The target is a DUF4258 domain-containing protein from Bacillota.

Target sequence: MDTIKIEDIQALCNARKIIWSSHCAQRLIKRNIPKADVKNALLNGEIIEQYPTDYPYPSCLVLGLTLKQLYLHVVGAIGNEALFMITAYYPNRDKWMPDFKTRKEQKQ

Starting minibinder sequence: QDEDEKEVERYRQHVHALGAPVEKEVLKIPSAKKRAQARENLFFLVADNALKMTDKELMKEARKIVKKGKQ

Here is the predicted structure of the unmutated complex.
């Protein structure tokens, strides 16, 4: 099990070692999220959840800001010396506290 | 928006289903380069198909990827 450091994500971003899944690319278009905003969110963001047991690579959830200062959630994995983008979206209050980094309590 | 969170949950459920069984087979690939390529192919399999395939379908395709890597 590996945890990811935000510095490792940022280094891969700066080295232009980002690989976009077809799913991720399609979702960015549907959600009107430019890749530049995803990169900005990674470069100014913080890891708010770790998924160290994800297969084949460990993954994490990053909270950051778009270029227009909107909150963005980005899910990515690190493996084979690259950052693999899984998805990105504008988070909503249904599942997140106002800071968009603390999950609301589930009552089940 | 609500669909976005459910999408991530489904993706993560599928990656957990593949985990240890698939990795045991990947480790049988003798070439480190071919193991790395197999893992990358497995990443795209799940990332691009998690919402379209059942766990059984994903496992079937995952085993094909590993078998090709053993060539």

All structures and outcomes here are computed predictions, plausible but untested by experiment.

With p.Glu23Arg + p.Asp48Phe in the binder, predicted affinity falls sharply relative to the starting design. In helix 1, Arg23 still rests against target Tyr55 but loses glutamate's hydrogen bond to it. In helix 2, Phe48 lies against target Ser21 and Phe84, giving up aspartate's hydrogen bonds to the backbone of target Ser22 and His23. Either loss could be responsible.

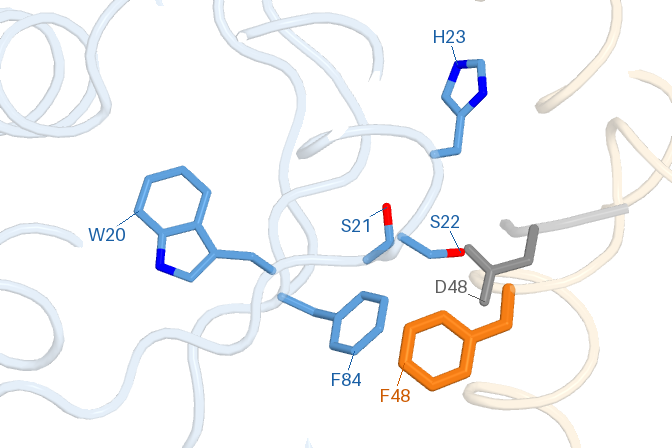
The p.Asp48Phe site, with the old side chain gray, the new one orange, and target residues including Ser22, His23 and Phe84 blue. Dashes in these pictures mark polar contacts in a single prediction; some don't hold up in repeat predictions, and the text doesn't count them.

The binder bearing p.Asp2Ser + p.Asp4Pro is predicted to stick better than the starting design, and becomes the parent, the design that further mutations build on. Loop position 2 only grazes the target either way. Pro4 stays against target Arg31 and Tyr89 but lacks aspartate's salt bridge to Arg31. The contacts don't explain the gain, though proline often suits the start of a helix.

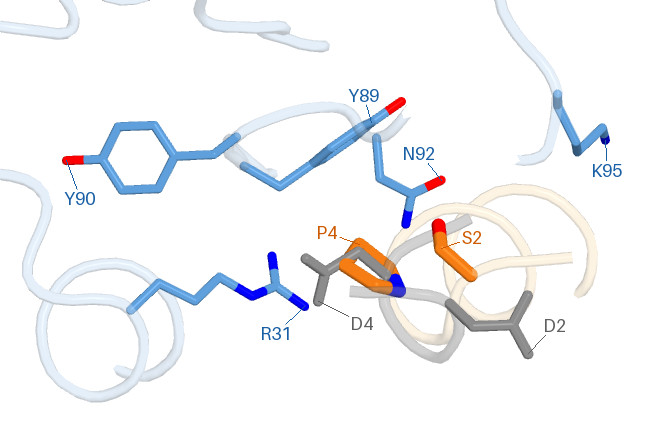
p.Asp2Ser + p.Asp4Pro beside target Arg31, Tyr89 and Asn92.

Once p.Val15Lys is made, the modelled interaction is about as strong as in the parent, which stays. Lysine keeps valine's contacts with target Asp54 and Tyr55 and adds a salt bridge to Asp54. Exposed charge pairs may gain little because water competes for them.

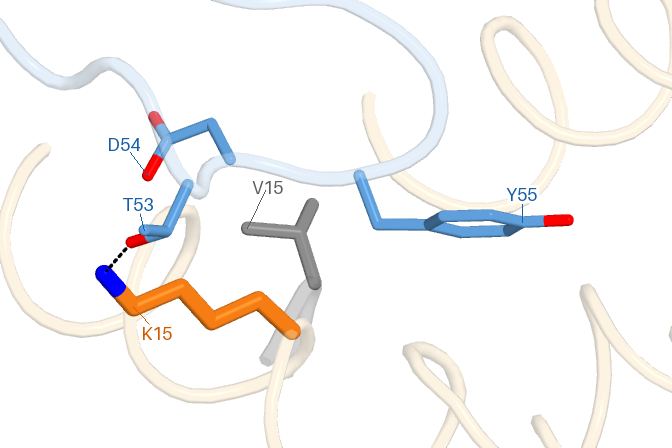
p.Val15Lys beside target Thr53, Asp54 and Tyr55.

If the binder acquires p.Ala47Leu, the complex is expected to be less stable. Alanine in helix 2 hardly meets the target. Leucine reaches target Ile86, but binder Asp48 loses its hydrogen bonds to the target backbone, suggesting that the extra bulk displaces this neighbour.

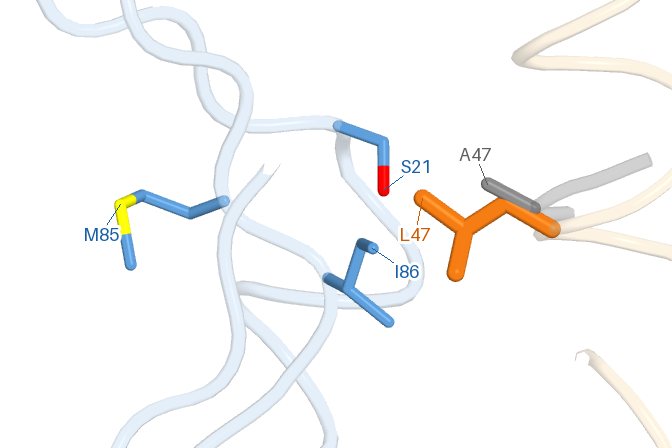
p.Ala47Leu near target Ser21, Met85 and Ile86.

Modelled with the target, the p.Val22Ala variant seems to bind much like the parent and is not kept. Alanine in helix 1 still touches target Tyr55, so valine's extra methyl groups appear dispensable.

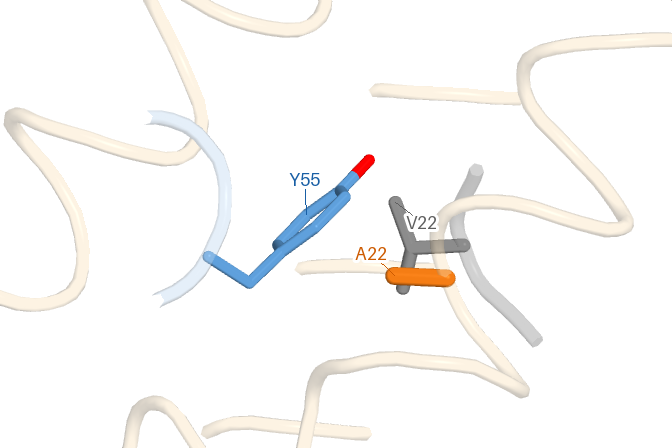
p.Val22Ala next to target Tyr55.

Computed affinity after p.Val15Leu + p.Asp48Leu drops far below the parent's. Leu15 keeps valine's contacts with target Asp54 and Tyr55. The Leu48 side chain cannot hydrogen-bond to the backbone of target Ser22 and His23 and only brushes them, making it the likelier cause, although neither mutation is tested alone.

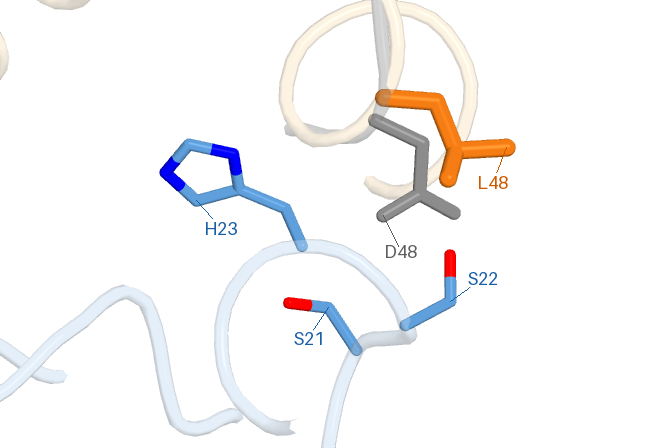
p.Asp48Leu with target Ser21, Ser22 and His23.

The binder carrying p.Val15Trp is predicted to hold the target less well than the parent. Tryptophan retains the contact with target Tyr55 but loses the one with Asp54. Its rigid rings probably fit poorly where flexible lysine is tolerated.

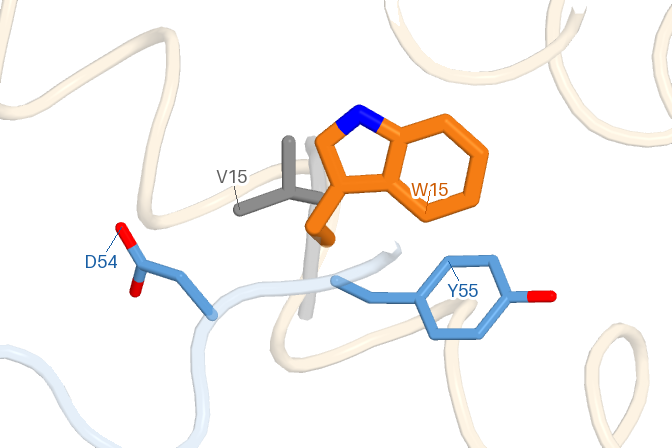
p.Val15Trp beside target Asp54 and Tyr55.

With p.Glu5Pro in place, predicted binding is roughly preserved, and the parent stays. Proline, early in helix 1, still meets target Tyr89 but drops the hydrogen bond to target Trp96. New hydrogen bonds from binder Glu7 to target His23 and Thr87 may compensate.

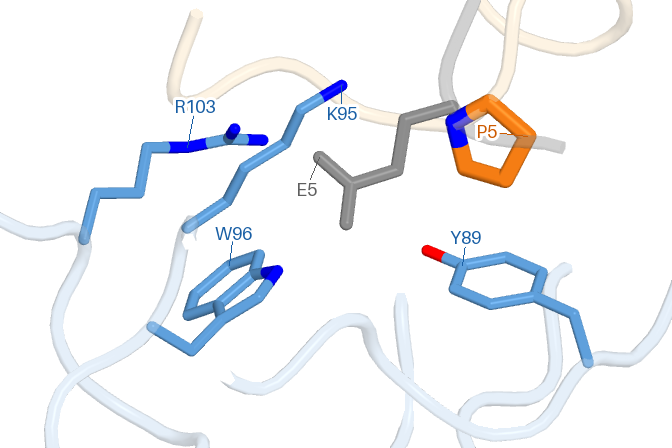
p.Glu5Pro near target Tyr89, Lys95 and Trp96.

Given p.Arg12Lys + p.Leu18Ala, both in helix 1, the complex is expected to lose stability. Lys12 remains against target Tyr51 but misses the salt bridge to target Asp54, perhaps for lack of arginine's reach. Ala18 also gives up a faint contact with target Tyr55, so the blame may be shared.

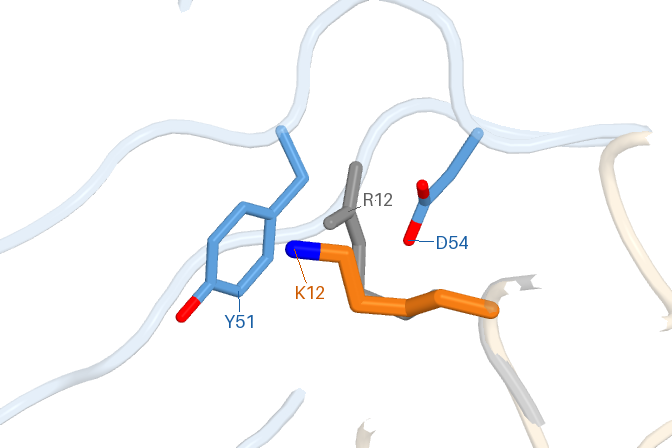
p.Arg12Lys with target Tyr51 and Asp54.

The p.Leu42Lys + p.Leu51Ile variant, as modelled, appears to be a far weaker binder. In the parent's helix 2, Leu42 leans on target Tyr55 and Leu51 skims target His23 and Arg27. The variant cannot be placed reliably on the target, so its contacts are unknown. Putting a charge in a hydrophobic spot is one possible cause.

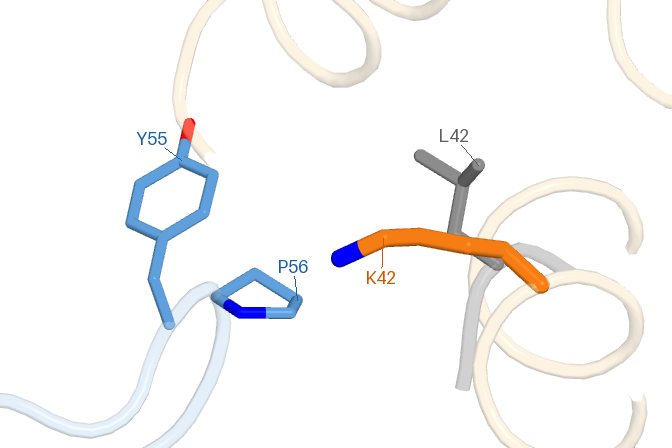
p.Leu42Lys with target Tyr55 and Pro56.

Following p.Glu40Met + p.Asp48Asn, predicted affinity increases, and this variant becomes the parent. Met40 in helix 2 keeps the backbone hydrogen bond to target Tyr57 and the contact with target Phe84, whose ring may prefer an uncharged neighbour. Asn48 preserves the bonds to the backbone of target Ser22 and His23 and adds a hydrogen bond to Ser22. Either mutation could supply the gain.

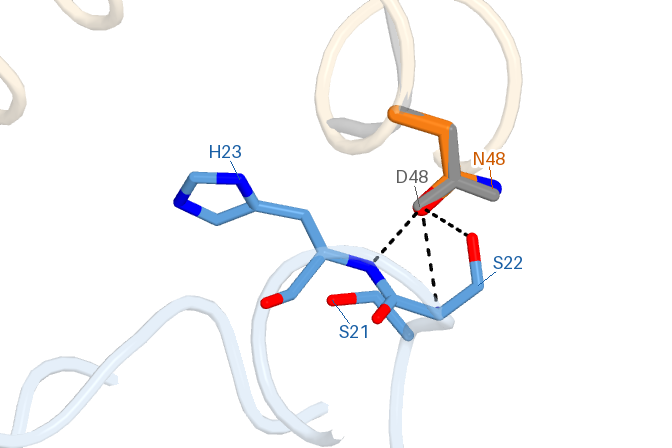
p.Asp48Asn beside target Ser21, Ser22 and His23.

The binder bearing p.Glu5Leu + p.Asn48Ser is computed to stick worse than this parent. Leu5 still lies against target Tyr89, Lys95 and Trp96 but loses the hydrogen bond to Trp96. Ser48 no longer bonds to the backbone of target Ser22 and His23, probably because it is too short.

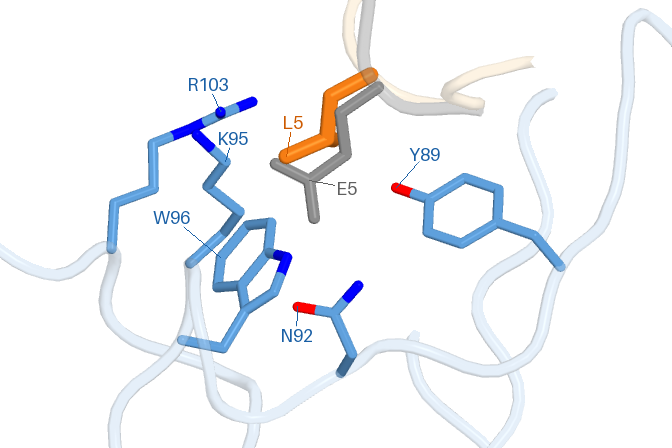
p.Glu5Leu among target Tyr89, Lys95 and Trp96.

Once p.Glu7Tyr is made, the predicted interaction is strengthened, and the mutation is carried forward. Glutamate in helix 1 forms salt bridges with target Arg27 and Arg31, whereas tyrosine settles against target His23, Ile86 and Thr87. Binder Glu3 takes over those arginines, so the design seems to gain packing without sacrificing charge pairing.

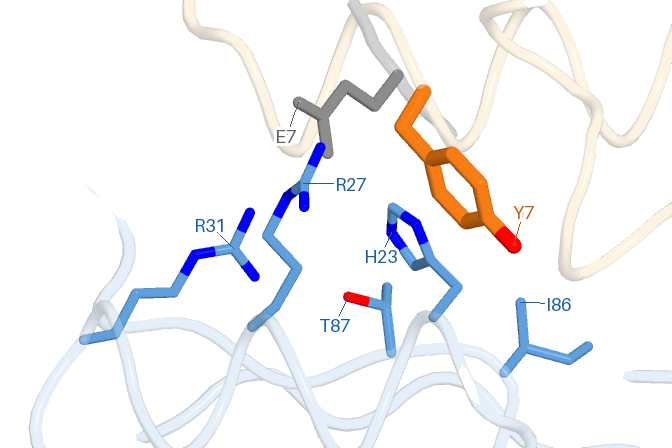
p.Glu7Tyr with target His23, Arg27, Arg31, Ile86 and Thr87.

Should the binder acquire p.Gln1Tyr + p.Arg39Leu, the complex is expected to be less stable. Position 1 stays at the fringe of the interface. Leu39 in helix 2 keeps arginine's contacts with target Pro56 and Tyr57 and adds Tyr55. The cost may lie elsewhere: binder Glu23 loses its hydrogen bond to that same Tyr55, and binder His16 its packing against target Thr53.

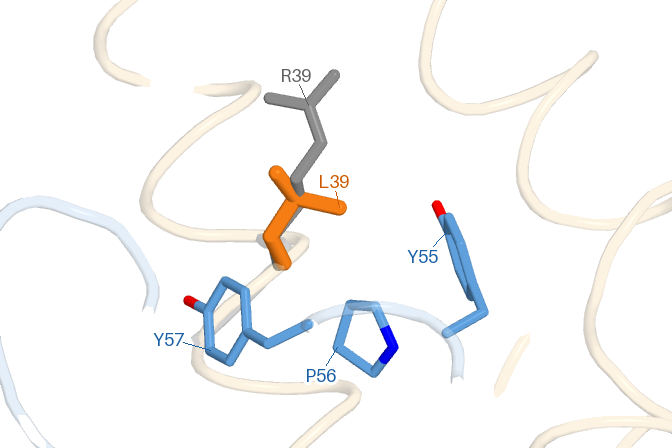
p.Arg39Leu beside target Tyr55, Pro56 and Tyr57.

In the modelled complex, the p.Met40Ile variant looks about equal to the parent as a binder, so methionine stays. Isoleucine likewise touches target Phe84, and the hydrogen bond to target Tyr57 survives, as it comes from the binder's backbone.

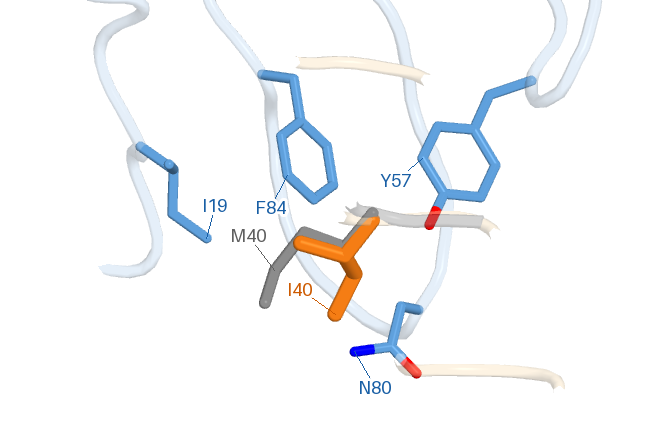
p.Met40Ile near target Tyr57 and Phe84.

Predicted affinity is maintained after p.Leu42Ala + p.Asn48Asp, leaving the parent in place. Ala42 largely withdraws from target Tyr55, while Asp48 holds the backbone of target Ser22 and His23 as asparagine does. This suggests that leucine's bulk is not essential and that either residue can serve at 48.

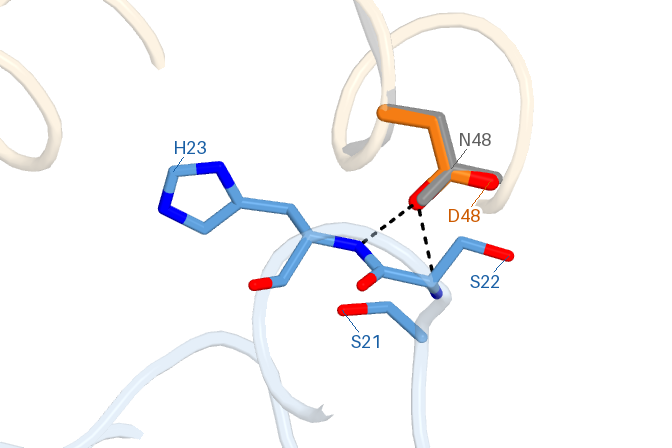
p.Asn48Asp with target Ser21, Ser22 and His23.

The binder with p.Tyr7Glu + p.Met40Glu is predicted to stick less well than the parent. Glu7 abandons tyrosine's packing and reclaims target Arg27 and Arg31 from binder Glu3, while Glu40 makes the same contacts as methionine. The result agrees with the earlier gain from tyrosine alone, though position 40 may contribute.

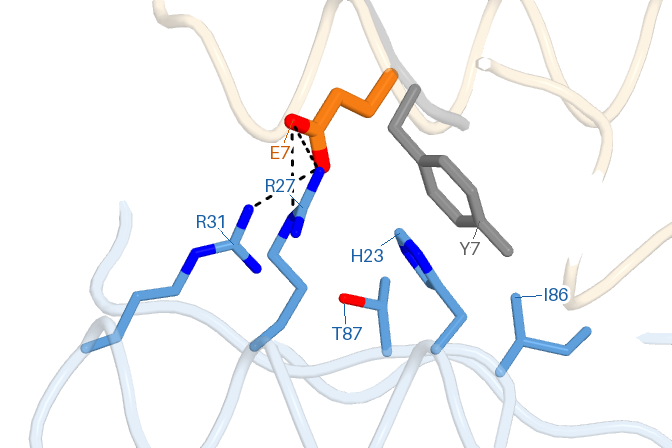
p.Tyr7Glu with target His23, Arg27, Arg31, Ile86 and Thr87.

The best design overall carries p.Asp2Ser + p.Asp4Pro + p.Glu7Tyr + p.Glu40Met + p.Asp48Asn. It is predicted to bind far better than the starting design, with a confidently modelled interface.

Final sequence: QSEPEKYVERYRQHVHALGAPVEKEVLKIPSAKKRAQARMNLFFLVANNALKMTDKELMKEARKIVKKGKQ

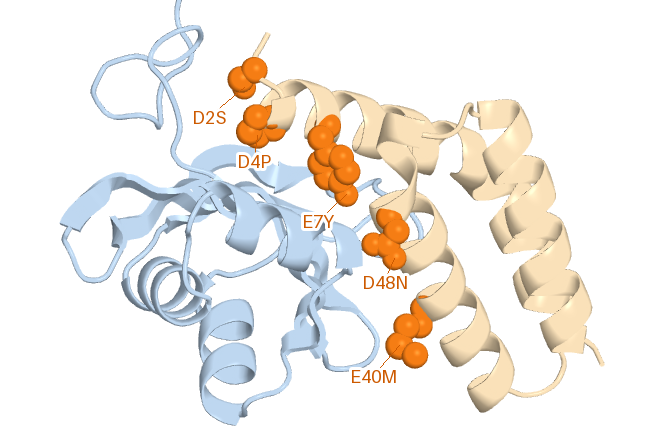
The whole final complex, with the target pale blue, the binder pale orange, and side chains that differ from the start as orange spheres.

For this target, the predictions favor asparagine or aspartate at binder position 48, hydrogen-bonded to the backbone of target Ser22 and His23. Every variant seen to lose those bonds fares worse. They also favor tyrosine at 7 against target His23, Ile86 and Thr87, with binder Glu3 pairing with the nearby arginines. Evidence from paired mutations supports keeping binder Arg12 for target Asp54, binder Glu23 for target Tyr55, and binder Arg39 along target Pro56 and Tyr57. The binder's Ser2, Pro4 and Met40 are likewise favored only as parts of pairs.

Binder Tyr11, Phe43 and Phe44 cover a hydrophobic patch formed by target Ile19, Phe84 and Ile86, although no variant tests them. There is apparent room for proline at binder position 5, lysine at 15, alanine at 22 or 42, and isoleucine at 40. The predictions argue against hydrophobic or very short side chains at 48, added bulk at 47, tryptophan at 15, and lysine at 42 combined with isoleucine at 51.